Effects of mutations on a minibinder modelled against a cupin domain-containing protein

The target was a cupin domain-containing protein from Actinomycetota.

Target sequence: MTVMEPVNLFADEWDGGRDRPGWKWRRLDVGGRLGAELLGASLYELAPGEKTFPYHWHHAEEEWLLVLAGRPTLRSPEGEQELRPGDAVAFRRGPEGAHLVRNDTAEPARLLILSSEAEVEVAEYPDSGKVGVFSKHRRLLVREDAGVDYFDGED

Starting sequence of the 68-residue minibinder: SEEEKKKKAKELAELLKKQRRGEGKLTDEEKKKFGLDGEEKAFANVDYYSRLLPDEEAAVVSRYVPPH

Here is the predicted structure of the unmutated complex.
Amino acid sequence: MTVMEPVNLFADEWDGGRDRPGWKWRRLDVGGRLGAELLGASLYELAPGEKTFPYHWHHAEEEWLLVLAGRPTLRSPEGEQELRPGDAVAFRRGPEGAHLVRNDTAEPARLLILSSEAEVEVAEYPDSGKVGVFSKHRRLLVREDAGVDYFDGED
Amino acid sequence: SEEEKKKKAKELAELLKKQRRGEGKLTDEEKKKFGLDGEEKAFANVDYYSRLLPDEEAAVVSRYVPPH
């Protein structure tokens, strides 16, 4: 493996994607290809009329969105705004960093998501009332109203 | 058997290490073998296999399906 082998962010090379109606995109794990230790980096091609992920925010990971091509719409607590190539937006940790990216245009959008890698992440999904817990050993997604008494099921 | 389950999980981890390096993608047959040929199945099976693996390999497997 060459130490400084580049990955071209404008190439048509993808690891996989999502083909669910409403959520269609292709993805390249740029962080993985570059051997990143502390940073996450994912390149997405977001199909026309589609969304990347449900509206959510992070407890642990800070994320940046870099728009490389297209004119996606960003939804945040402050409202919606159209972005353009060259724009960078920070998704800060906490509720104020809640976001959803949508492509309302007829052309694909090309997006780079940079992140701080966390060993454990908790994501919250305000539109659907869900909480997700994600780690290398756990992927749990539950309704936020699913709470139980601390001692329920305990002796 | 528990050893057979762990051996299968390690096989997946090795395949995904190659994919991460750009040295090939999982075939349709491999996706089916590991239950990665549908969205809900892939979400659950990434969780299942990553829990059978030590930290380094678990991290590789868990990244196959974006966490959010």

Binding was never measured; all structures and outcomes described here are computational predictions.

The first candidate combined the binder mutations S50A, V65F and P66Y, and the calculation was indifferent to it. It removed a hydroxyl from helix 3 and added two aromatic rings to the C-terminal loop. Neither it nor the starting design could be placed reliably on the target, and the starting design remained the parent, the sequence from which the next candidate was made.

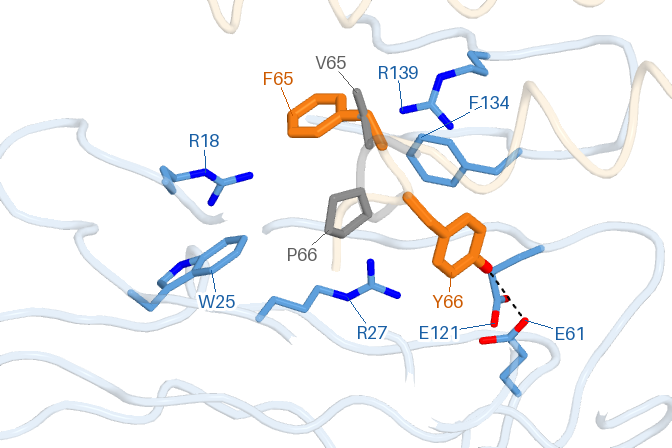
Binder mutations V65F and P66Y near target W25, R27, F134 and R139, with old side chains in gray, new ones in orange and target residues in blue. Throughout, dashed lines are the polar contacts of just the one model drawn; the text follows the consensus of the predictions, so the two can differ.

S50G was disfavored by the calculation. Glycine may have destabilized helix 3, but the binding mode was uncertain both before and after the mutation, so no contact could account for the result.

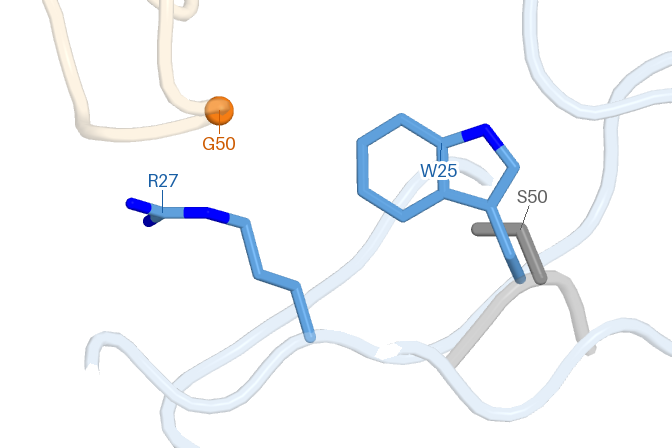
S50G with target W25 and R27, the old binder superimposed on the new pose.

V65L was favored and became the parent. The binder now took up a defined position, with L65 of its C-terminal loop resting against target R139. Leucine reaches farther than valine and may have better met the aliphatic part of the arginine side chain.

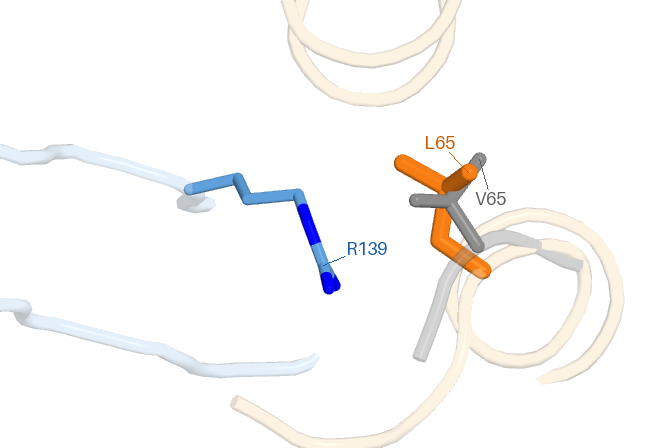
V65L beside target R139.

R20H, in binder helix 1, left the expected affinity essentially unchanged and was not retained. The parent's backbone at this position formed a hydrogen bond to target R33, whereas the histidine only grazed target D29, G32 and R33. That bond therefore appeared dispensable in this parent.

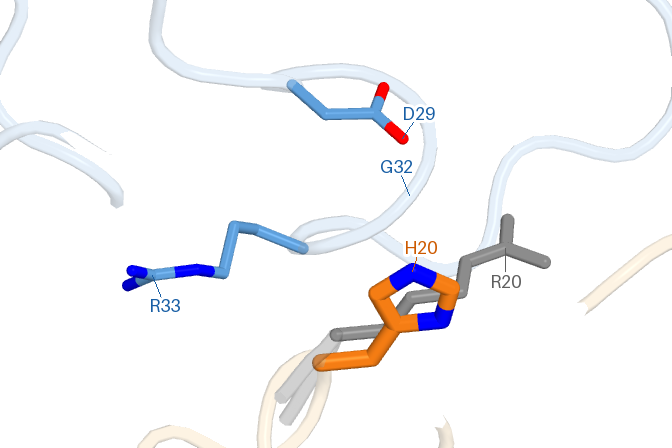
Binder R20H with target D29, G32 and R33.

R20Y together with S50F was expected to reduce affinity. In the parent, the backbone of binder R20 bonded to target R33, and binder S50 bonded to the backbone of target K136. With aromatic residues at both sites, the binder no longer had a reliable placement. Crowding was a plausible cause, although the two mutations could not be judged separately.

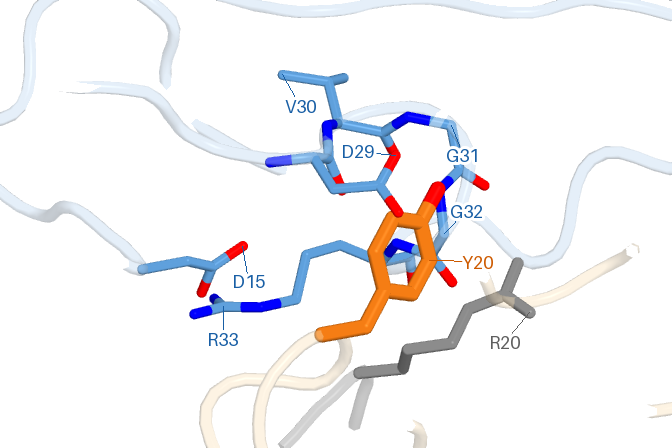
Binder R20Y near target D15, D29 and R33, the candidate superimposed on the parent's pose.

P67R was strongly favored by the calculation and was carried forward. The proline, in the C-terminal loop, had made only glancing contact with target R27, S42 and Y44. The arginine formed a salt bridge with target E61, hydrogen-bonded to the backbone of target A118 and lay against target F134. Its long, positively tipped side chain apparently suited a site offering an acid, a backbone acceptor and an aromatic surface. Elsewhere, binder S50 and D55 gained hydrogen bonds to target H137 as binder L53 lost one, and the links from binder R20 to target R33 and from binder R63 to target D29 disappeared.

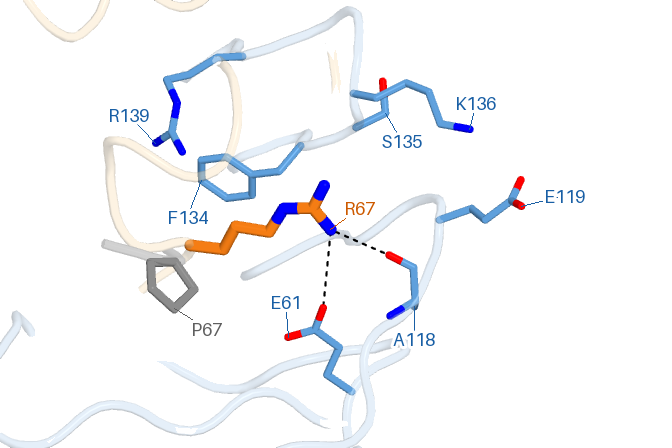
P67R among target residues including E61, A118 and F134.

The calculation disfavored F43L, in helix 3. The phenylalanine had packed against target R139, L140 and L141, while the leucine merely brushed R139. Binder D47 also lost its salt bridge with target R138, though binder R67 gained contact with target S135. Hydrophobic character alone seemed insufficient here, probably because leucine could not cover the surface spanned by the ring.

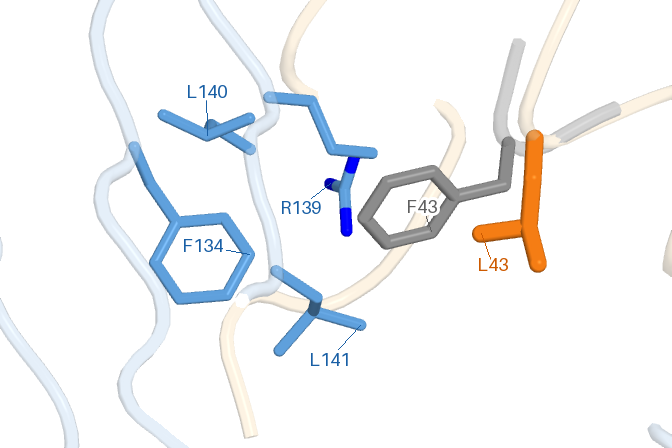
F43L with target F134, R139, L140 and L141.

The pair R21K and E39D was expected to enhance affinity, and both mutations entered the parent. Position 21, in helix 1, stayed in marginal contact with target R33. In helix 3, D39 preserved the packing and salt bridge that the glutamate had made with target R18 and added a salt bridge with target R20. Binder Q19 also engaged target D15 through packing and a hydrogen bond to its backbone, and binder R63 recovered its salt bridge with target D29. The shorter acid may have fitted better between the two target arginines, but its effect was not isolated.

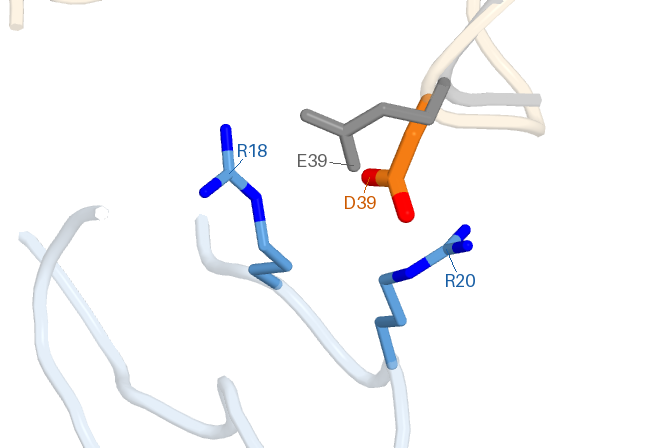
E39D alongside target R18 and R20.

A candidate carrying P54D, L65I and R67P was strongly disfavored. Loop position 54 remained at the fringe of target H137, and I65 kept the leucine's packing and backbone hydrogen bond with target R139. The restored proline at 67 touched target E121 and F134 but gave up the bonds to target E61 and A118. Contacts of binder Q19, F43 and D47 with target D15, L140 and R138, respectively, were also lost. Given the earlier result for P67R alone, removal of the arginine was the likeliest cause, although the other mutations may have contributed.

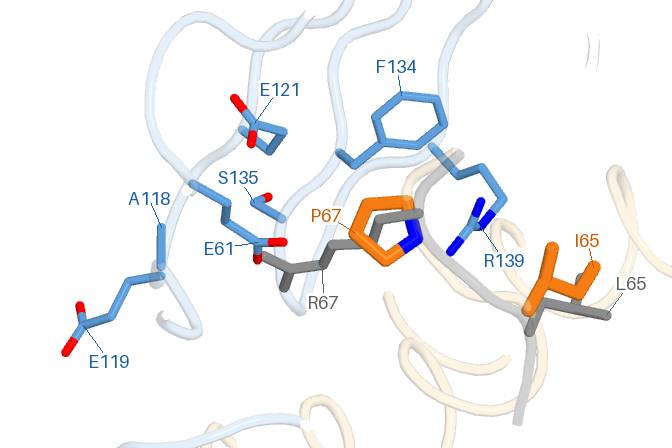
R67P and L65I near target E61, A118, E121, F134 and R139.

E2L was neutral in the calculation and was not kept. Neither residue at this position, at the start of helix 1, made persistent contact with the target, consistent with a site outside the interface.

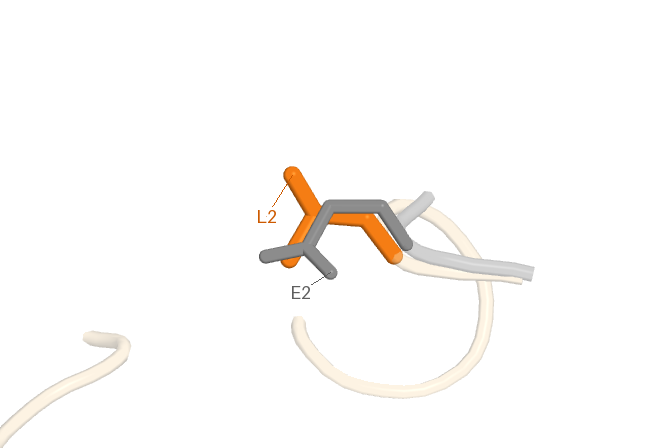
E2L, with no target residue near enough to be shown.

Combining F43N with R67P was expected to reduce affinity sharply. The phenylalanine had spanned target F134, R139, L140 and L141, whereas the asparagine contacted only R139, albeit with a hydrogen bond. P67 still touched target F134 but again lacked the bonds to target E61 and A118. Binder E40 replaced D39 as the partner of target R20, binder H68 gained contact with target H58, and binder Q19 and S62 lost hydrogen bonds. The result agreed with a preference for a ring at 43 and an arginine at 67, without apportioning the penalty between them.

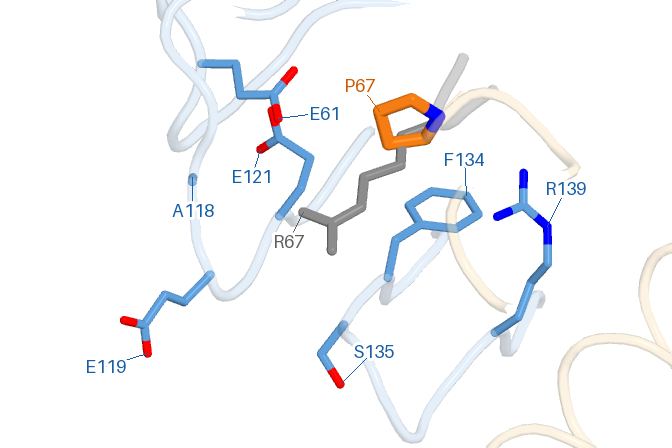
R67P with nearby target residues including E61, A118 and F134.

The calculation favored the combination of R20S, Y48K and H68N, which became the parent. Binder R20 had formed a salt bridge with target D29 and lain against target G32; the serine instead bonded through its backbone to target R33. Position 48, in helix 3, had no lasting target contact in either form. At the C terminus, N68 retained the histidine's packing against target F53, its hydrogen bond to target E63 and its backbone bond to target Y125, but no longer met target H56. These contacts did not clearly explain the gain, and no single mutation could be credited.

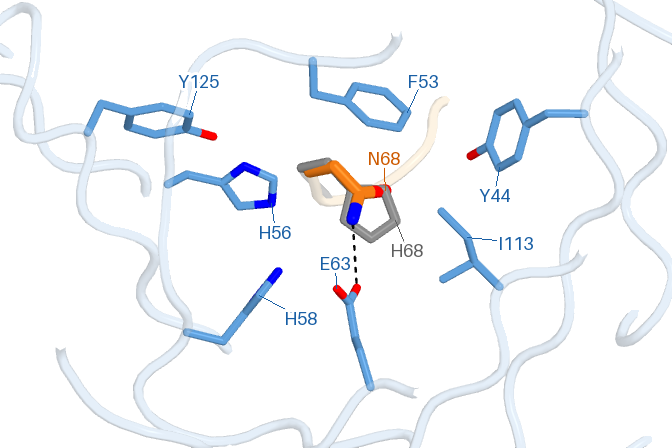
H68N surrounded by target residues including F53, H56, E63 and Y125.

L65M made no appreciable difference to predicted affinity, and the parent kept its leucine. Methionine reproduced both the packing and the backbone hydrogen bond with target R139, suggesting that either of these long nonpolar side chains could serve. Binder D39 lost its salt bridge with target R20 at no evident cost, which argued against that bridge being essential.

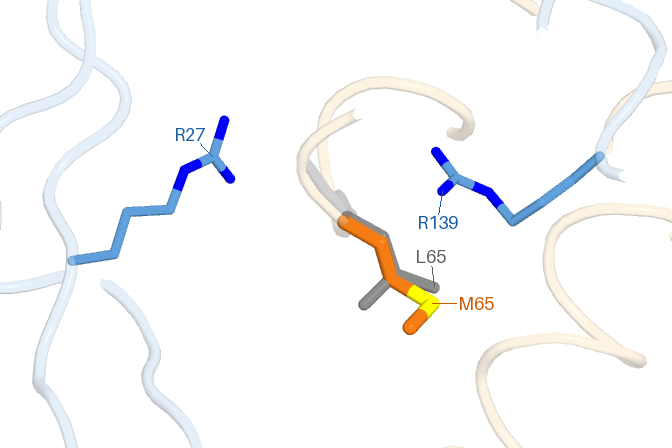
L65M with target R27 and R139.

R63Y, in helix 4, was heavily disfavored. The arginine had formed salt bridges with target D29 and E117 and bonded through its backbone to target R27. The tyrosine engaged only E117, by packing and a hydrogen bond. Binder Q19 also lost its bond to target D15, and the bond from binder S20 shifted to the backbone of target R33. A neutral ring was probably a poor substitute for a positive charge between two acids.

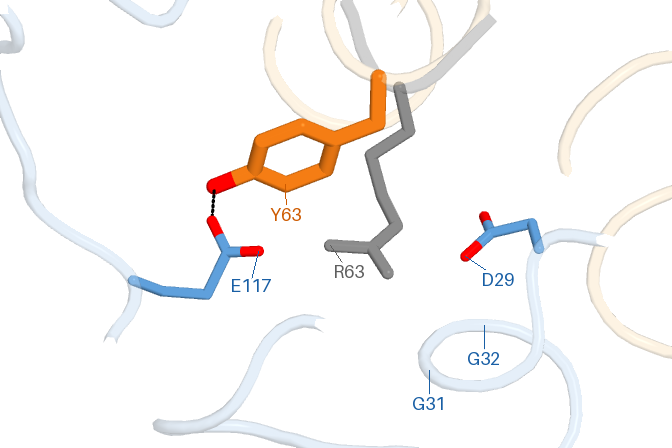
R63Y near target D29, G31, G32 and E117.

K21L with G22S was expected to reduce affinity. Both parent residues, where helix 1 gives way to a loop, had only skimmed target R33. L21 now rested against target M1, S22 hydrogen-bonded to target R33, and binder E40 paired with target R20. However, binder S20 lost its bond to target R33, and binder K25 lost its packing against target D15. The turn may have needed the flexibility of glycine, but the mutations were not tested separately.

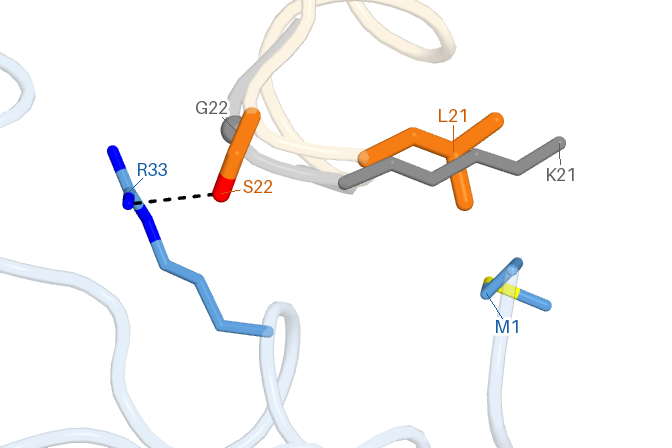
K21L and G22S with target M1 and R33.

The calculation strongly disfavored S20P. The serine's backbone bond to target R33 vanished, and the proline made no stable contact of its own. Binder Q19 also let go of target D15, and binder D39 lost its salt bridge with target R18. Because histidine had earlier been tolerated here without the R33 bond, the penalty more likely arose from proline distorting the end of helix 1 and displacing other contacts.

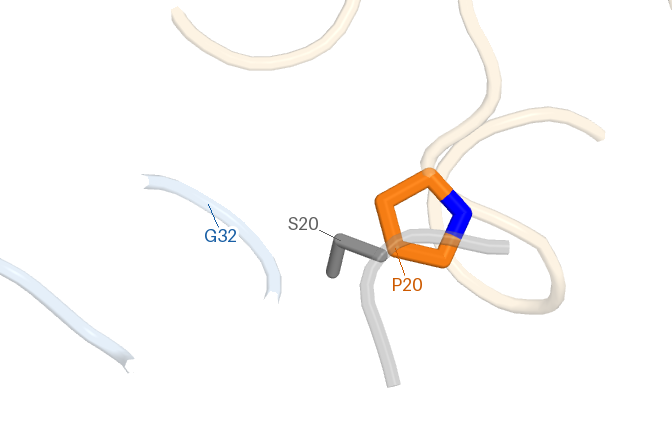
S20P beside target G32.

The best design overall was the one produced by adding R20S, Y48K and H68N to the retained mutations V65L, P67R, R21K and E39D. It was strongly favored over the starting design, and its interface was predicted with confidence.

Final sequence: SEEEKKKKAKELAELLKKQSKGEGKLTDEEKKKFGLDGDEKAFANVDKYSRLLPDEEAAVVSRYLPRN

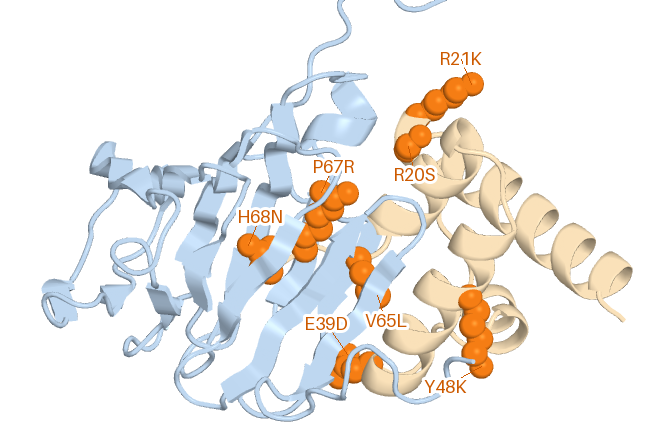
The final complex, with the target in pale blue, the binder in pale orange and side chains that differ from the start as orange spheres.

Taken together, the predictions favored a binder that engaged target residues 134 to 141 through helix 3, helix 4 and the C-terminal loop, with complementary charges on either side. The clearest preferences were for arginine at binder position 67, reaching target E61, A118 and F134, and for arginine at 63, between target D29 and E117. Position 43 was best served by an aromatic ring across target F134 and R139 to L141, and position 65 by leucine or methionine against target R139. Supporting contacts, not tested individually in a defined complex, paired acids at 39 and 47 with target R18 and R138, and small polar residues at 50 and 68 with the target K136 backbone and target E63. Position 20 accepted arginine, histidine or serine, and position 2 made little difference. The predictions argued against proline at 20 or 67, tyrosine at 63 and smaller side chains at 43, as well as glycine at 50, paired aromatics at 20 and 50, and the combination of leucine at 21 with serine at 22.